# A nanobody against a Micromonospora DUF3558 protein

Our target is a DUF3558 domain-containing protein from Micromonospora, possibly a single domain of it: MLDFRPLSEVFGAVGRQQHQARAVGGTSNLTCASTLGQLPHGVVVTVQATVGPPDSGRVMYEGLRRVYDETESLTDIAELGAGAYQYDDAAGRHVVVYDANLYLTLTAAPLRLNAAPRNDLAEPMSHVAAAALTALRA

Our starting binder is a nanobody: DVQLQASGGGSVQAGGSLRLSCVASQNILPFTVMGWYRQVPGSQRERVALIAGFFAIYAGSVEGRFTISRDNAKNSIYLQMNNLKPEDSAVYYCRAIGRGDYWGQGTQVTVSS

The site has two parts. A helical face runs from target S56 to T71 and includes M60, L64, R66, V67 and E70. Beside it lie strands carrying R22, V24, T27, N29, Q48, T50 and Y103, and a loop carrying P53.

Numbering is sequential along each chain, without antibody conventions. Every structure and outcome here comes from computation rather than experiment. Each variant is built on, and compared with, the best so far, which we call the working design.

## The aromatic residues of CDR1 and CDR2

We begin with F31W, F54V and R95L. Binder F31 rests on target T27, P53, S56 and M60, F54 covers R22, A23, V24 and T27 through N29, and R95 forms a salt bridge with E70. The predicted outcome is a large loss of affinity. No reliable pose emerges, and we cannot apportion blame among the two reshaped side chains and the removed charge.

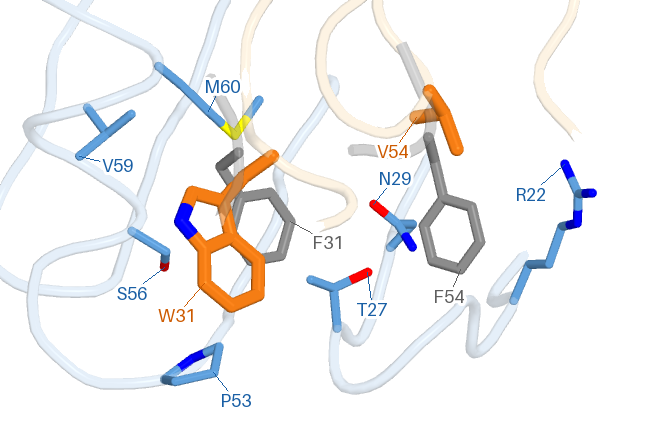
F31W and F54V near target R22, T27, P53 and M60, with old side chains gray, new ones orange and target residues blue. In every panel, a dashed line is a polar contact in that particular model; the text goes by what most predictions agree on, which may be fewer bonds.

Next come P30D and F31Y. Binder P30 has no steady target contact, while F31 lies against P53 and M60. This variant reduces predicted binding, and its placement is uncertain. A looser loop or a poorly accommodated hydroxyl could be responsible.

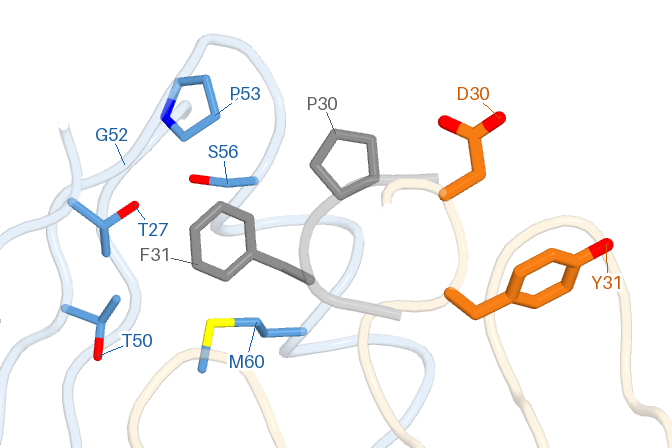
F31Y and P30D laid onto the earlier pose, near target T27, P53 and M60.

Now take F31L, L50W and F55V. Besides F31, these replace binder L50, which touches target V67, and F55, which meets Q48, M60 and Y103. Together they give a severely compromised predicted affinity, with no dependable pose. Shrinking two hydrophobic side chains while enlarging a third may spoil the fit.

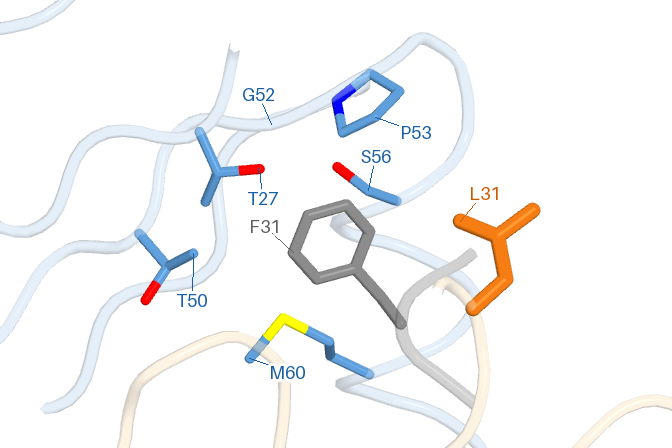
F31L beside target T27, P53, S56 and M60.

Within CDR2, consider L50E, F54L and I57V. Binder L50 sits on target V67, F54 covers the strands, and I57 grazes L64 and Y68. We get a large predicted loss and no trustworthy pose. A carboxylate against valine is a plausible cost, though it is not tested alone.

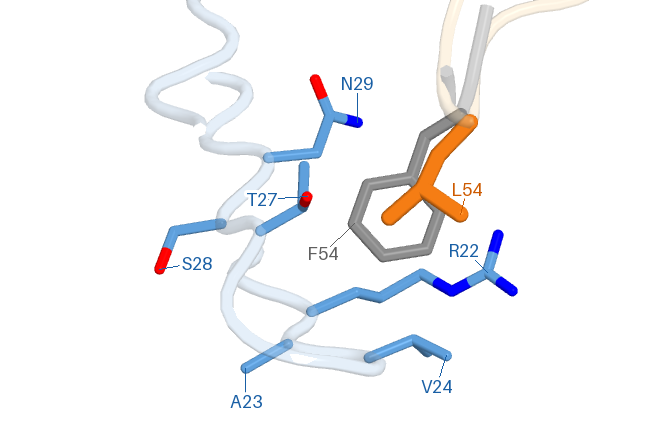
F54L laid onto the earlier pose, beside target R22, V24, T27 and N29.

## The helical face and its neighbors

V33T, F55G and I97G alter binder V33 on target G63 and L64, F55 on Q48, M60 and Y103, and I97 on G63 and R66. Modelled binding falls sharply, and the complex is left unresolved. All three remove hydrophobic surface, which probably matters along this helix.

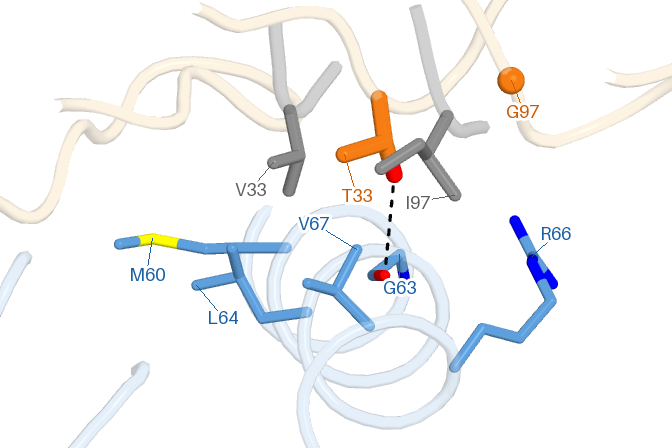
V33T and I97G near target G63, L64, R66 and V67.

With F31D, F54N and R95K we return to the binder's two rings on target M60 and the strands, and its salt bridge to E70. Expected affinity is badly compromised, without a credible pose. Lysine keeps the charge, so the polar replacements for the rings are the likelier cause.

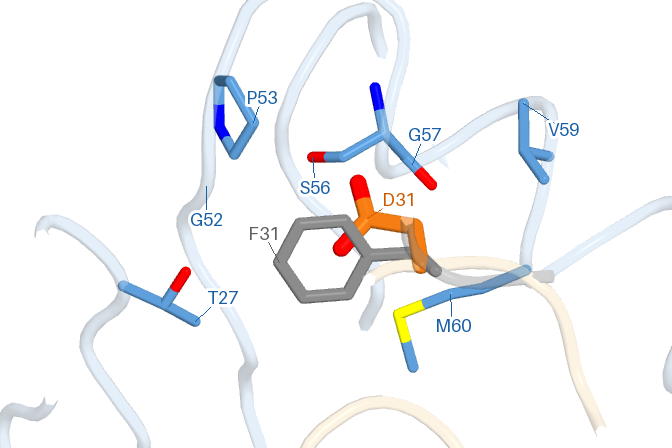
F31D laid onto the earlier pose, near target P53, S56, V59 and M60.

P30G changes just one binder residue, a proline with no steady target contact. The prediction is a large loss of affinity, and no pose is well supported. Proline restricts the backbone and glycine frees it, so P30 probably holds CDR1 in shape. That would also fit the variant containing P30D.

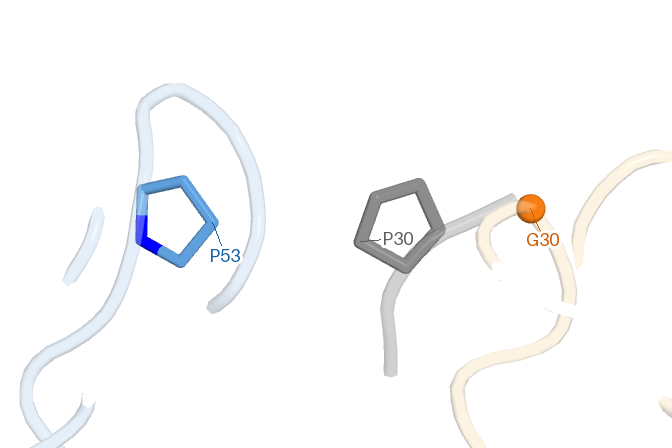
P30G laid onto the earlier pose, near target P53.

## Position 55 and the flanking loops

F55Y adds a hydroxyl to the binder ring that meets target Q48, M60 and Y103. This does essentially nothing to predicted binding, and we keep phenylalanine. Tyrosine retains those partners and adds L64, while binder I57 gains Y68 and I97 loses G63. The hydroxyl seems tolerated but unrewarded.

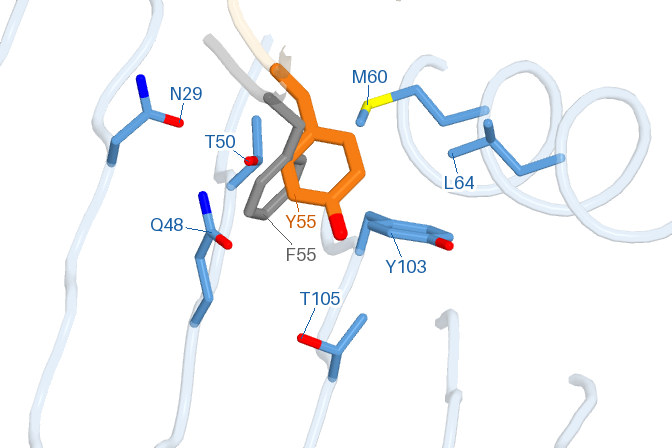
F55Y among target Q48, M60, L64 and Y103.

F31A and R99Y replace the binder ring over target P53 and M60 and an arginine that only brushes R66. Computed affinity is compromised, and the pose is uncertain. Alanine probably leaves the patch underfilled, although the tyrosine may contribute.

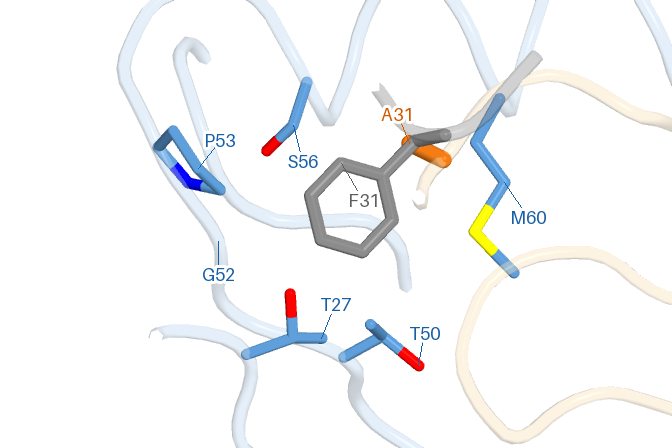
F31A beside target T27, P53, S56 and M60.

F55L puts an aliphatic side chain where the binder's ring meets target Q48, M60 and Y103. The predicted outcome is a gain of affinity, and this becomes the working design. Leucine keeps all three partners, while binder F54 loses R22. The contacts alone do not explain the gain, but leucine may fit this spot more comfortably than either ring.

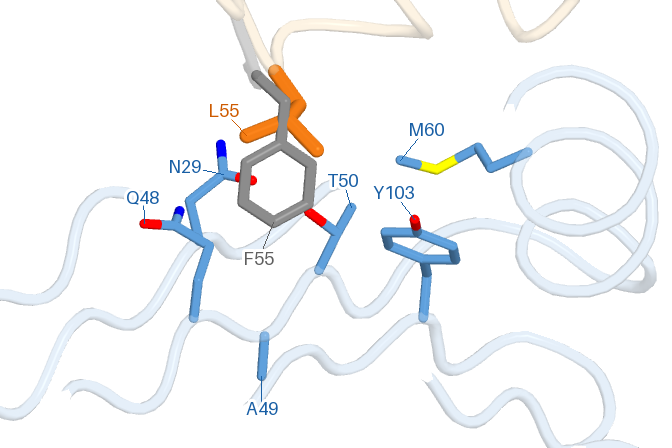
F55L among target N29, Q48, M60 and Y103.

T32Y enlarges a binder residue that just grazes target V59. It greatly reduces predicted binding, leaving no reliable pose. A lightly touching position may still be cramped, and the ring perhaps crowds the helix or distorts CDR1.

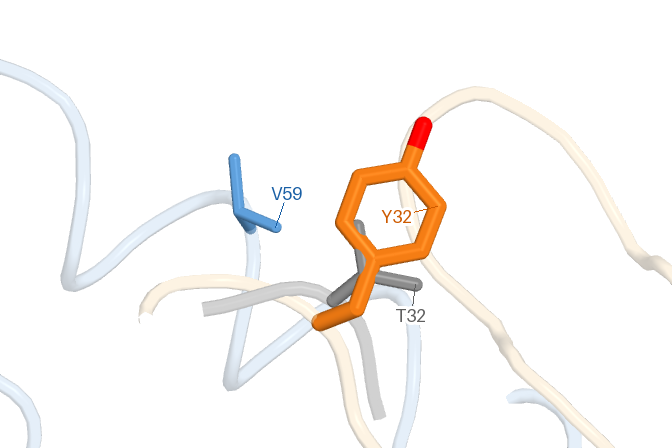
T32Y beside target V59.

## Around target M60

Next we pair F31T with F54L. In the working design, binder F31 touches target T27, P53, S56, V59 and M60, and F54 touches V24 and T27. Predicted affinity is conserved, and the pair is not carried forward. T31 packs only against S56 and M60 but hydrogen-bonds to the S56 backbone. L54 adds R22 and N29, with a backbone hydrogen bond to R22, while binder I97 loses V67. The gains and losses may cancel.

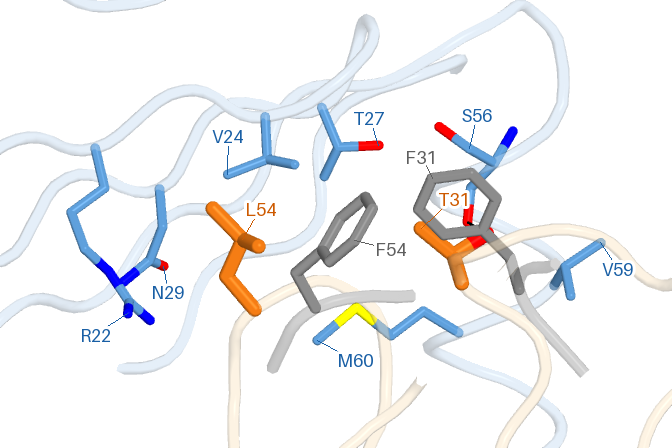
F31T and F54L near target R22, N29, S56 and M60.

F31T, V33L and L55Y alter binder F31 on target S56 and M60, V33 on G63 and L64, and L55 on Q48, M60 and Y103. Here we see a large predicted loss and no convincing pose. T31 and Y55 each appeared in a neutral variant, so suspicion falls on leucine crowding the helix at 33, or on the combination.

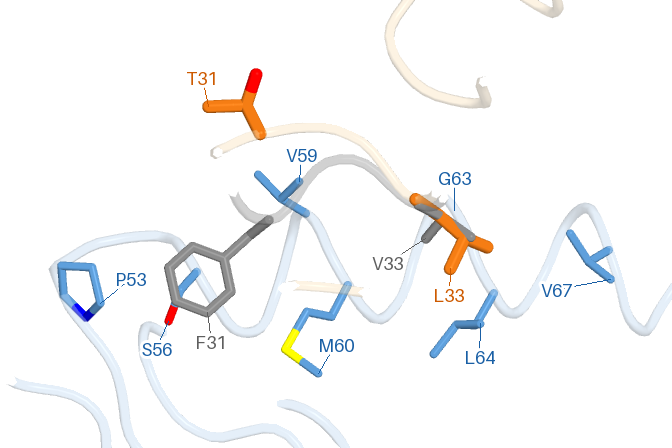
F31T and V33L laid onto the earlier pose, near target M60, G63 and L64.

Consider L50F, A52Y and L55I. Binder L50 now only skims target L64 and V67, A52 sits on M60, and L55 meets Q48, M60 and Y103. The variant reduces modelled binding. Yet F50 packs against V67, Y52 hydrogen-bonds to Q48 and touches M60, L64 and Y103, and binder R47 gains hydrogen bonds to T71 and the V67 backbone. Meanwhile I55 trades M60 and Y103 for N29, and I97 loses V67. The tyrosine may displace residue 55 from a better position.

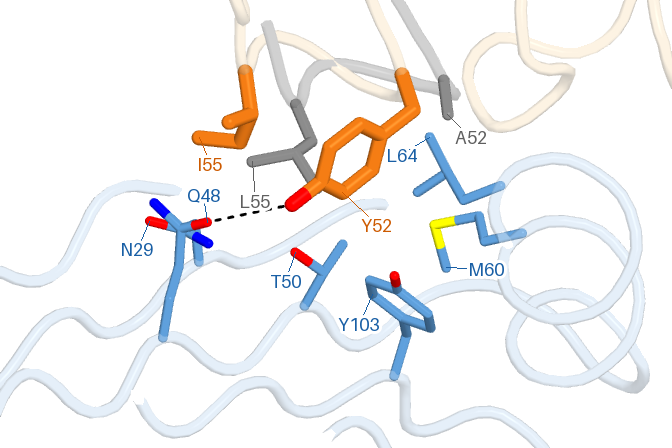
A52Y and L55I near target N29, Q48, M60 and Y103.

## CDR3 and its partners in the other loops

T32N and G98M change two marginal binder residues, which graze target V59 and R66 respectively. Predicted affinity is improved, and both join the working design. N32 still only brushes V59, and M98 has no steady contact. Elsewhere, binder F54 gains a backbone hydrogen bond to N29 and I97 loses V67. The effect may be indirect, through loop shape, and we cannot credit either substitution alone.

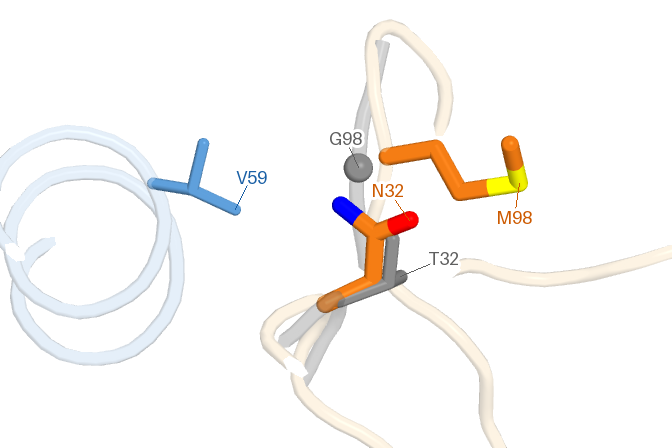
The T32N and G98M variant near target V59.

Now try A52K, I97H and D101R. Binder A52 rests on target M60, I97 lightly touches G63, R66 and V67, and D101 forms a salt bridge with R66 while lying near E70. The predicted outcome is a large loss, with no secure pose. Lysine against methionine and arginine facing R66 are both plausible penalties.

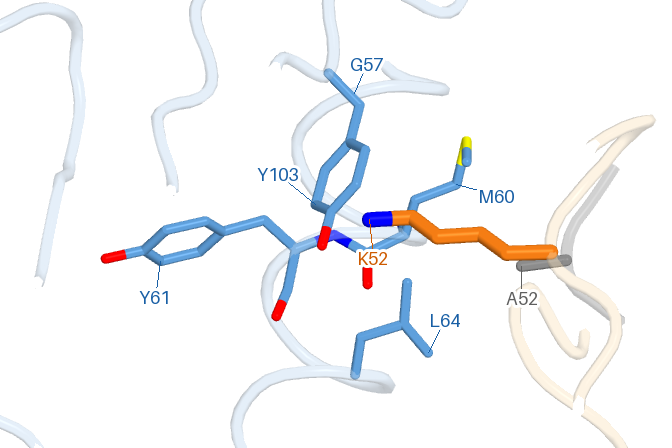
A52K laid onto the earlier pose, near target M60, Y61, L64 and Y103.

A52Q and R95E replace the binder alanine on target M60 and the arginine that pairs with E70 near R66. Expected binding drops steeply, and the pose is unresolved. Glutamate would turn attraction to E70 into repulsion, and glutamine may be too large.

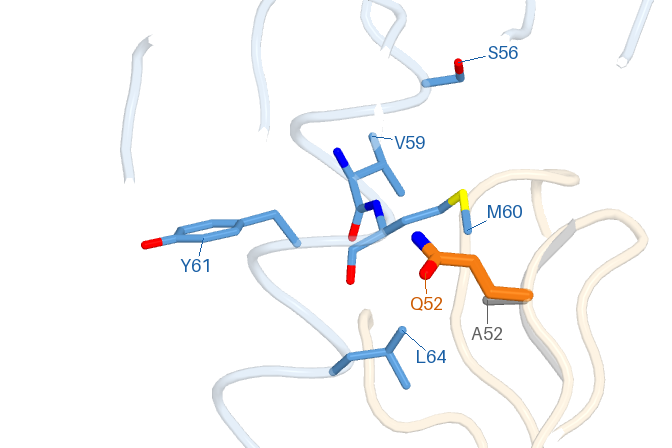
A52Q laid onto the earlier pose, near target V59, M60 and L64.

G53L, F54L and I97L alter three more binder contacts or near-contacts. G53 has no steady partner, F54 lies on target V24 and T27 with a backbone hydrogen bond to N29, and I97 skims G63, R66 and V67. Predicted affinity is improved, and all three are kept. L53 reaches T27, T50, P53 and M60, while binder F31 gives up T27. L54 spreads over R22, V24, T27, S28 and N29, and L97 settles against R66 and V67. Filling the space at 53 is an attractive explanation, but no variant isolates it.

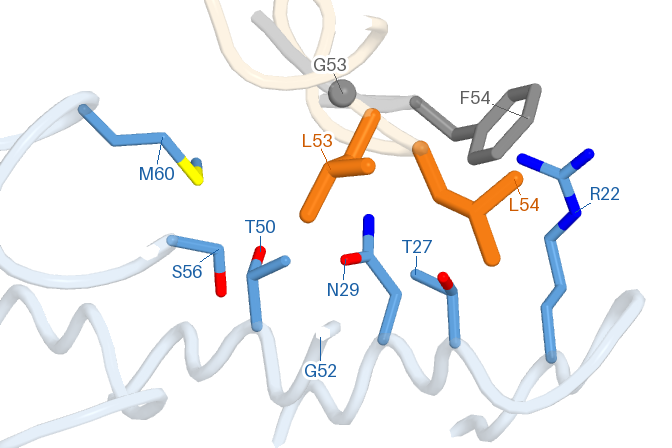
F54L and G53L near target R22, T27, N29, T50 and M60.

## What this target asks for

The best design carries T32N, G53L, F54L, F55L, I97L and G98M. It has a confidently modelled interface and is predicted to bind far better than the start: DVQLQASGGGSVQAGGSLRLSCVASQNILPFNVMGWYRQVPGSQRERVALIALLLAIYAGSVEGRFTISRDNAKNSIYLQMNNLKPEDSAVYYCRALMRGDYWGQGTQVTVSS

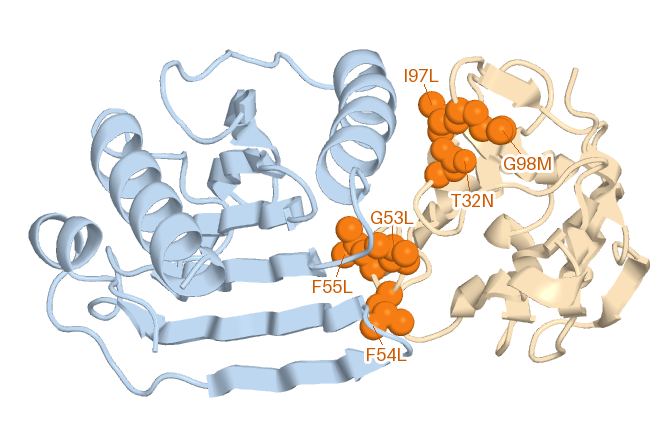
The final complex, with the target pale blue, the binder pale orange and side chains that differ from the start as orange spheres.

The predictions favor hydrophobic packing around target M60, supplied by binder F31, A52, L53 and L55. Leucines at 53 through 55 also cover the neighboring strands, with the clearest evidence at 55, where leucine outperforms phenylalanine and tyrosine.

Along the helix, they favor binder V33 against target G63 and L64, L97 against R66 and V67, and a positive R95 opposite E70. Binder R47 adds packing on V67 and Y68, and I57 on L64. Most of these preferences rest on combined substitutions or modelled contacts, so they are less certain.

The predictions argue against glycine in place of binder P30 and against a large ring at 32. More tentatively, they discourage bulk at 33 and 52, charges against the hydrophobic patch, and charge reversals at 95 and 101. Extra contacts help little if they appear to come at the expense of that central fit.